Engineer: What surface does this nanobody cover on its target, a YD repeat-containing protein from Pseudomonadota?

Target sequence: MSPRFFLSYTGVRLPLQLVEELPEATLRNRNTWFRAEYDAQGALIRVEKIVYGEVEMTHRYTYDSELRLQEAIVTFADEEPQIMRFSEASA

Starting nanobody: QVQLQESGGGLVQAGGSLRLSCAASGSTSGINSTGWYRQAPGKQRELVAVIILRETNYADSVKGRFTISRDNAKNTVYLQMDSLRPEDTAVYYCNARNLASPDAEYWGQGTQVTVSS

Analyst: It covers several strands and their neighbouring loops. Numbering sequentially along each chain, the binder's CDR2 meets target Y9, V12, K49, M57, V74, F76, E79 and M84, while CDR3 reaches target L14, F86 and S87. The structures and every verdict on binding come from modelling, not measurement.

Engineer: Is the L53G variant, in CDR2, a stronger or weaker binder than the starting design?

Analyst: A weaker one, by prediction. Binder L53 rests against target V74 and M84, whereas the glycine variant cannot be placed reliably. Removing the side chain probably leaves that hydrophobic patch uncovered and loosens the loop.

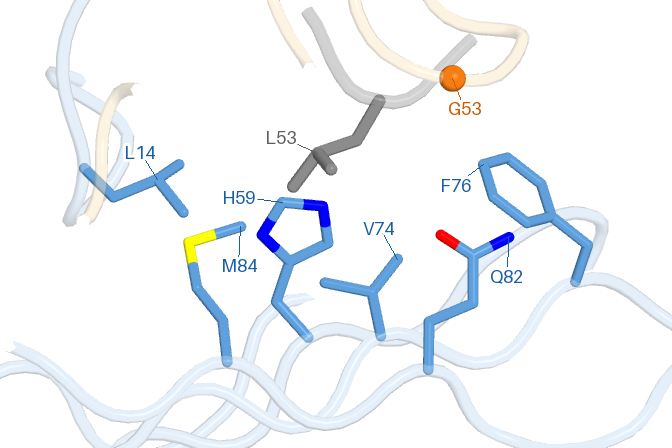
L53G laid onto the earlier design's pose near target V74, F76 and M84, with the old side chain gray, the new one orange and target residues blue. Dashes in these pictures mark polar contacts in a single prediction; the description keeps to bonds found in a majority of the models.

Engineer: Is E55M/L99Y, spanning CDR2 and CDR3, harmful or helpful to the complex?

Analyst: Harmful, in the model. Binder E55 lies against target Y9, K49 and M57 and forms a salt bridge with K49, while binder L99 touches target L14. The variant has no dependable pose. Methionine gives up the charge and tyrosine adds bulk, so either could be responsible.

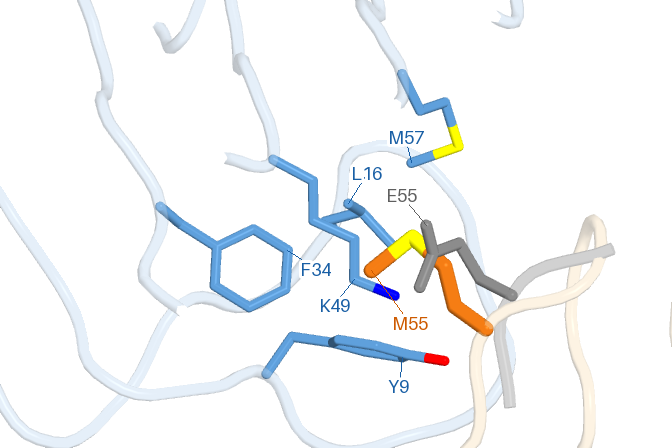
E55M with target Y9, K49 and M57.

Engineer: Were the binder to carry L99Y alone, how would it fare?

Analyst: Likely worse than the running best, still the starting design. Leucine's contact with target L14 gives way to an uncertain placement, perhaps because a rigid ring fits poorly there. Since this mutation is unfavorable by itself, the previous pair says little about E55M.

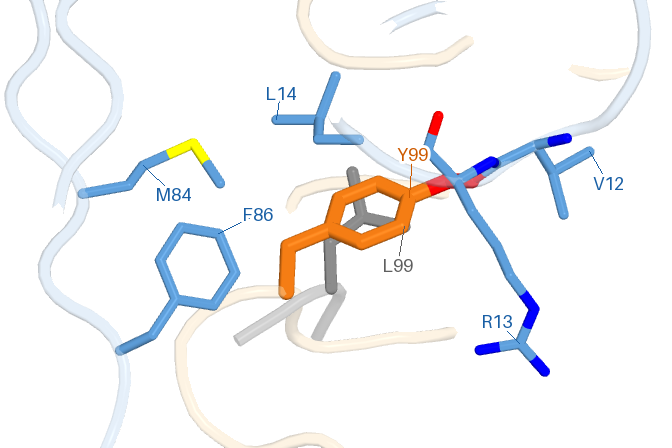
L99Y with target R13, L14 and M84.

Engineer: Is binding impaired by N57I, in CDR2?

Analyst: No, it's predicted to be preserved, and the running best stays. Binder N57 leans on target Y9 and hydrogen-bonds to its backbone. Isoleucine keeps the packing without the bond, suggesting that the bond is dispensable here or offset by a more hydrophobic contact.

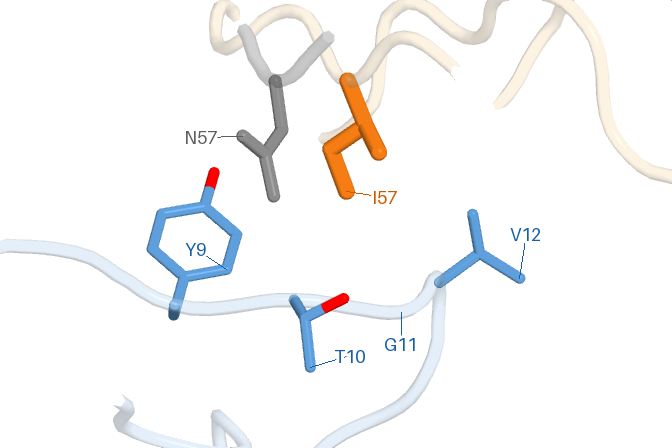
N57I with target Y9, T10 and G11.

Engineer: Which better describes L99F, stronger or weaker than the running best?

Analyst: Weaker, as modelled. Like tyrosine, phenylalanine yields no trustworthy pose. It has no hydroxyl, so the likelier problem for both is the aromatic ring's size or shape where leucine meets target L14.

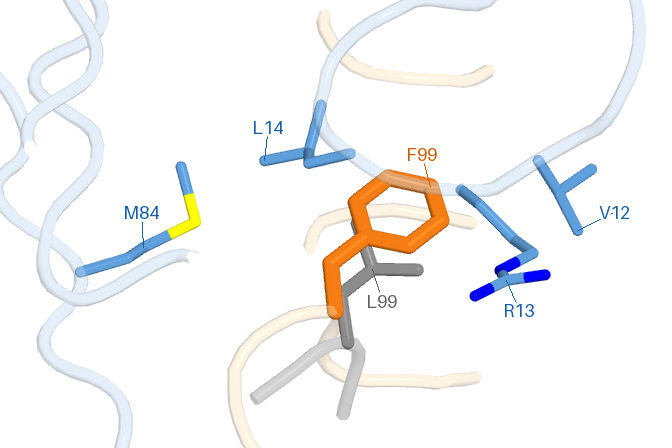
L99F with target R13, L14 and M84.

Engineer: Does V50P, in CDR2, help or harm the complex?

Analyst: Neither; it's predicted to be roughly neutral and isn't kept. Proline, also compact and nonpolar, sits against target V12 as valine does. Binder N57 gains a hydrogen bond to target S8, but binder E55 and D60 come near the like charges of target E56 and E20, respectively. These changes may cancel.

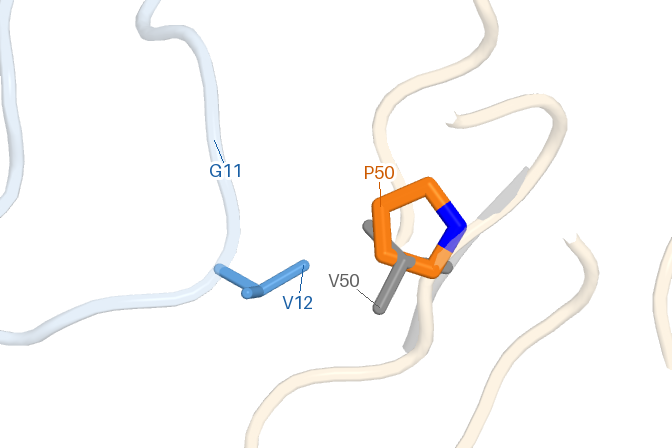
V50P with target G11 and V12.

Engineer: How would a binder carrying L53I fare?

Analyst: Likely better, and it becomes the running best. Leucine touches target V74 and M84, while isoleucine touches V74 and F76. Branching nearer the backbone may direct the same hydrophobic bulk toward the aromatic ring.

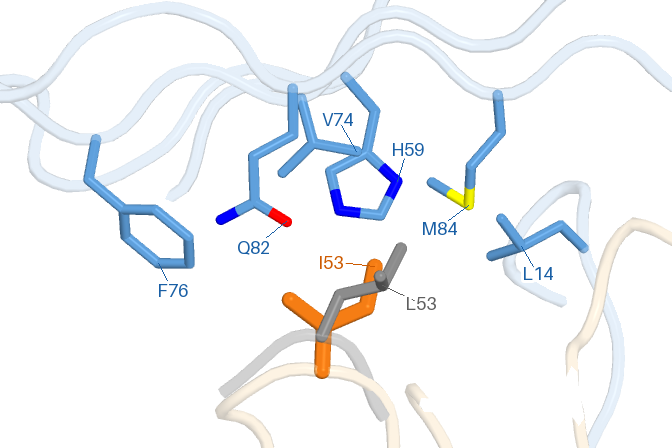
L53I with target V74, F76 and M84.

Engineer: Does I53T impair binding?

Analyst: Yes, severely, according to the prediction. Isoleucine's packing against target V74 and F76 is replaced by an unresolved pose. Threonine branches the same way but is smaller and polar, so branching alone seems insufficient on this oily patch.

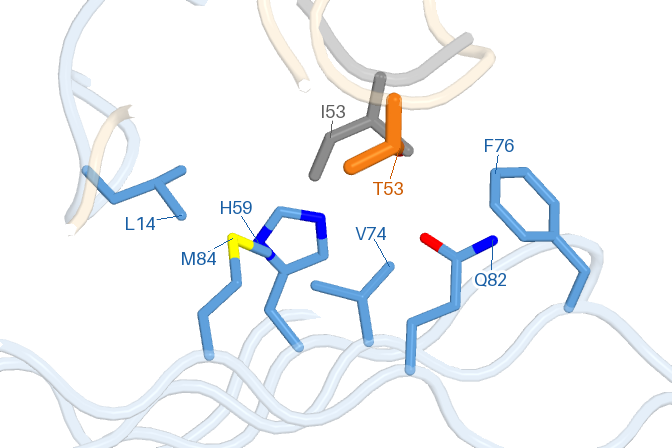
I53T with target V74, F76 and M84.

Engineer: Is I52Q, also in CDR2, a stronger or weaker binder?

Analyst: A much weaker one, by prediction. Binder I52 is among the nonpolar side chains gathered around target V12, and with glutamine the model finds no convincing arrangement. A valine side chain offers an amide no hydrogen bonds, which plausibly makes burying it costly.

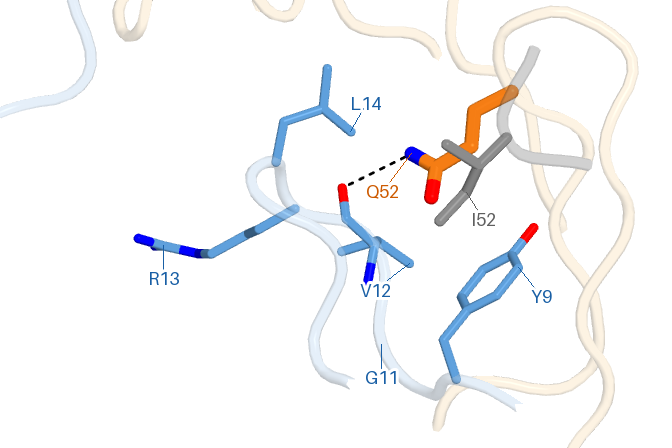
I52Q with target G11, V12 and L14.

Engineer: Is R54A, in the same loop, harmful or helpful?

Analyst: Very harmful, as computed. Binder R54 lies along target F76 and forms a salt bridge with target E79. Alanine has neither the reach nor the charge, and its variant has no reliable pose. Either loss, or both, could explain the drop.

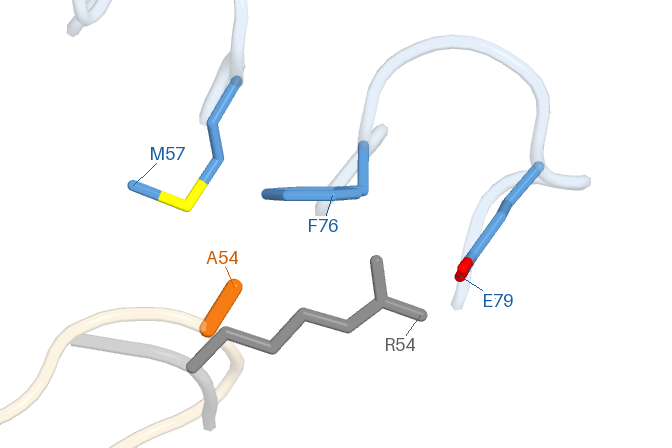
R54A with target M57, F76 and E79.

Engineer: Were the binder to carry I53M, how would it compare?

Analyst: Likely worse than the running best. Isoleucine settles against target V74 and F76, but the methionine variant's placement is uncertain. Methionine is hydrophobic too, so its longer, flexible, unbranched shape may be the drawback.

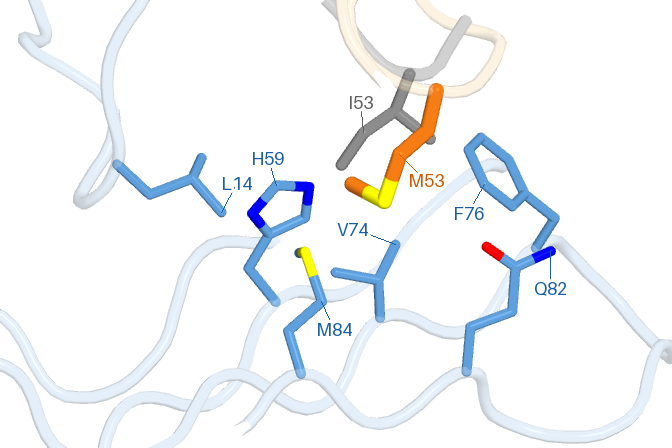
I53M with target V74, F76 and M84.

Engineer: Is binding impaired by A100N, in CDR3?

Analyst: Yes, it's predicted to be greatly impaired. Binder A100 touches target F86, and its backbone hydrogen-bonds to that of target S87. No credible pose emerges with asparagine, whose polar amide may be unwelcome beside the phenyl ring.

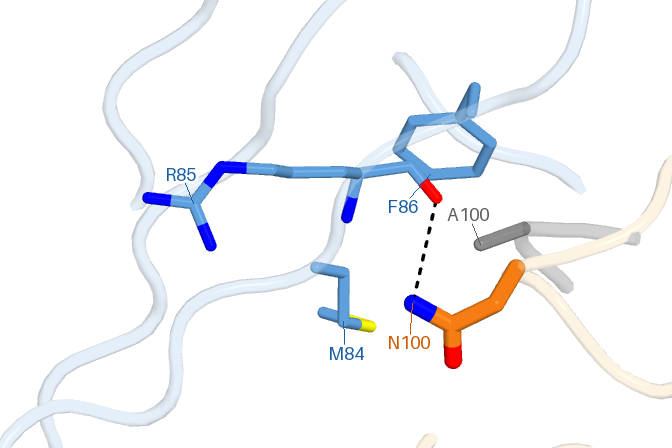
A100N with target M84, R85 and F86.

Engineer: Which describes R97L, in CDR3, a stronger binder or a weaker one?

Analyst: A much stronger one in the model, and it joins I53 in the running best. Binder R97 puts a positive charge close to target R13, whereas leucine packs against both R13 and V12. Binder S33 also gains a hydrogen bond to the backbone of target V12, and framework residues Y37 and L47 pick up contacts with target V12 and G11, respectively. Binder E55 loses a backbone hydrogen bond to target Y9. Relieving the repulsion probably lets the nanobody close around this loop.

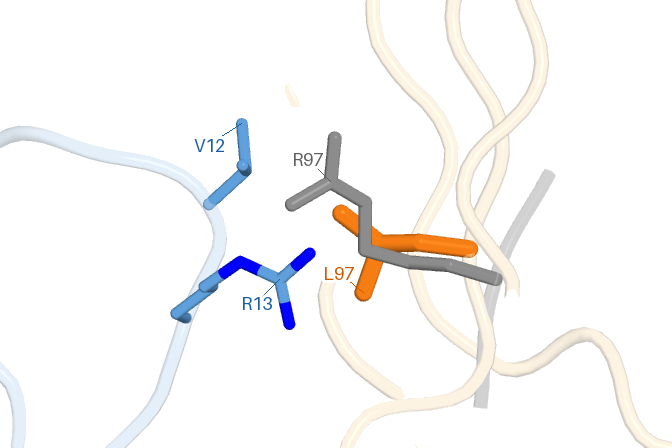
R97L with target V12 and R13.

Engineer: Is I52V/N57G, both in CDR2, helpful or harmful?

Analyst: Strongly harmful, by prediction. Binder I52 touches target V12, and binder N57 now hydrogen-bonds to target S8 and the Y9 backbone while resting on Y9. With both shortened, the pose is unclear. Lost packing is a plausible cause, since the tolerated N57I keeps its Y9 contact, but neither mutation can be singled out.

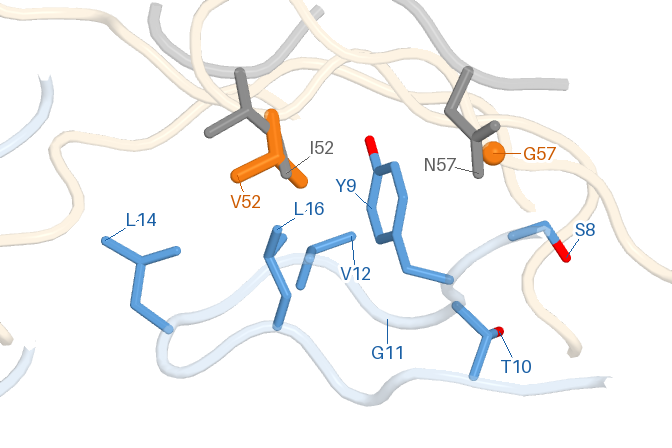
I52V/N57G with target S8, Y9 and V12.

Engineer: How would the binder fare with S101W, in CDR3?

Analyst: Likely worse than the running best. Serine only grazes target R13, while tryptophan lies against target S87. The contacts don't explain the decline.

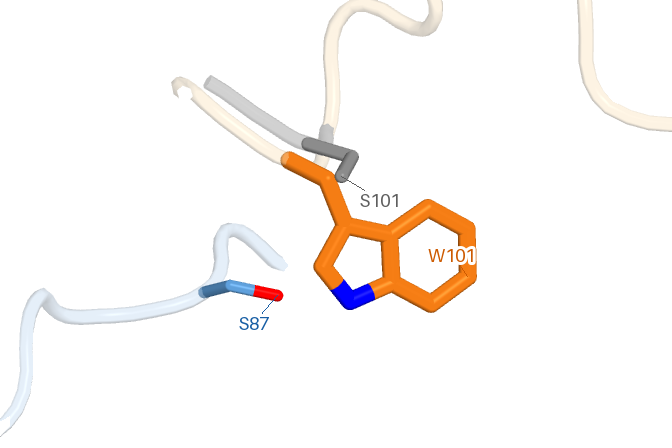
S101W with target S87.

Engineer: Does E55F/N95Y, across CDR2 and CDR3, impair binding?

Analyst: Yes, heavily, as modelled. Binder F55 spreads over target Y9, L16, M57, H59, V74 and F76, but gives up glutamate's salt bridge to K49 and hydrogen bond to Y9. Binder N95 only brushes target V12, whereas tyrosine packs against it and binder L97 loses that contact. The binder's T56 backbone gains a hydrogen bond to target Y9, and its L99 reaches target F86. The lost polar pairing or crowding at V12 may outweigh the added contacts, though the two mutations can't be separated.

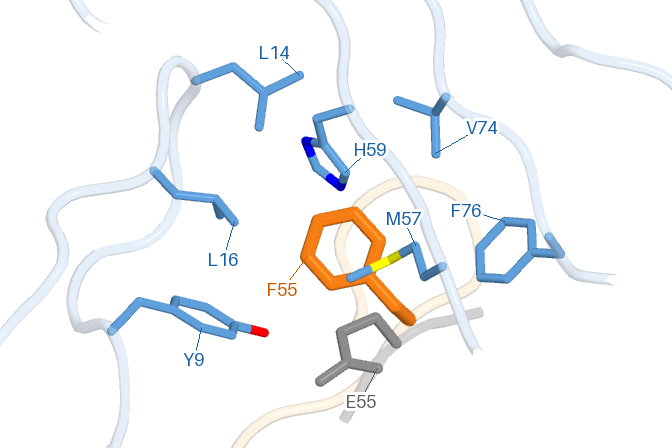
E55F with target Y9, L16, M57, H59, V74 and F76.

Engineer: Is I53L/A100V, in CDR2 and CDR3, stronger or weaker than the running best?

Analyst: Stronger, by prediction, and both mutations are kept. The restored binder L53 retains isoleucine's contacts with target V74 and F76 and adds M84. Alanine at binder position 100 touches target F86, while valine extends across M84, R85 and F86. The pair probably covers this patch more fully. Neither earns the credit alone, as the earlier preference for isoleucine comes from a binder lacking L97 and V100.

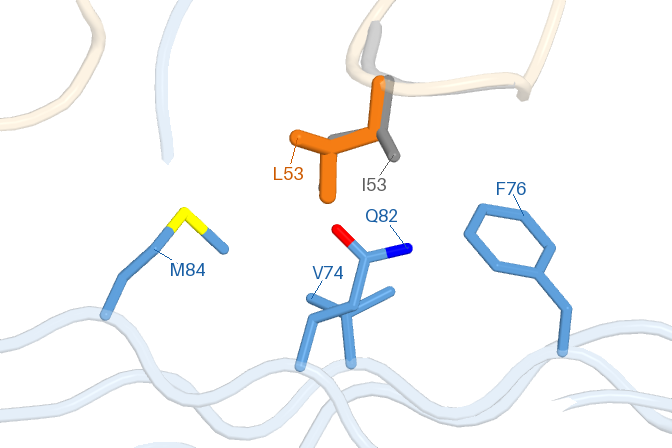
I53L with target V74, F76 and M84.

Engineer: Which design is best overall?

Analyst: That last variant, which is predicted to bind far better than the start and has a confidently modelled interface. With position 53 back to leucine, its net change is R97L/A100V.

Final nanobody: QVQLQESGGGLVQAGGSLRLSCAASGSTSGINSTGWYRQAPGKQRELVAVIILRETNYADSVKGRFTISRDNAKNTVYLQMDSLRPEDTAVYYCNALNLVSPDAEYWGQGTQVTVSS

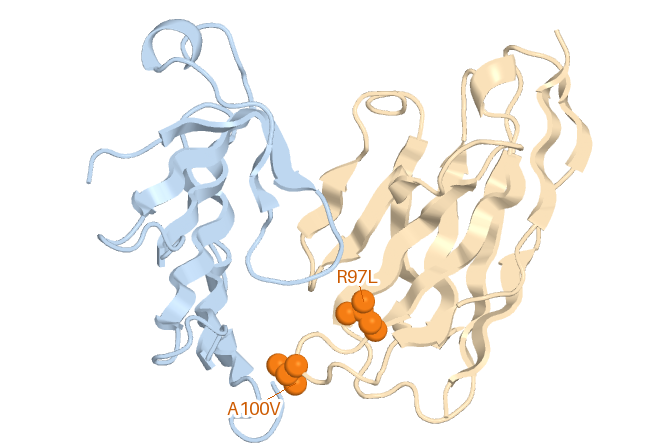
The whole final complex, with the target pale blue, the binder pale orange and side chains that differ from the start as orange spheres.

Engineer: What does this target want from a binder?

Analyst: The predictions favor a nonpolar surround for target V12, built from binder Y37, L47, V50, I52 and L97, with S33 bonding to its backbone. Beside target R13, they favor leucine over arginine at binder position 97, and the final design's E105 supplies an opposite charge.

For target V74, F76 and M84, they favor leucine or isoleucine at binder position 53. Binder L99 suits target L14, and a small nonpolar residue at 100 suits target F86. They support keeping binder R54 paired with target E79 and, less certainly, binder E55 with target K49, since E55 changes only alongside other mutations. Binder position 50 tolerates proline and 57 isoleucine, without predicted gain.

The models argue against glutamine at binder position 52, glycine, threonine or methionine at 53, alanine at 54, tyrosine or phenylalanine at 99, asparagine at 100 and tryptophan at 101. They favor well-fitted hydrophobic side chains and matched charges over added bulk.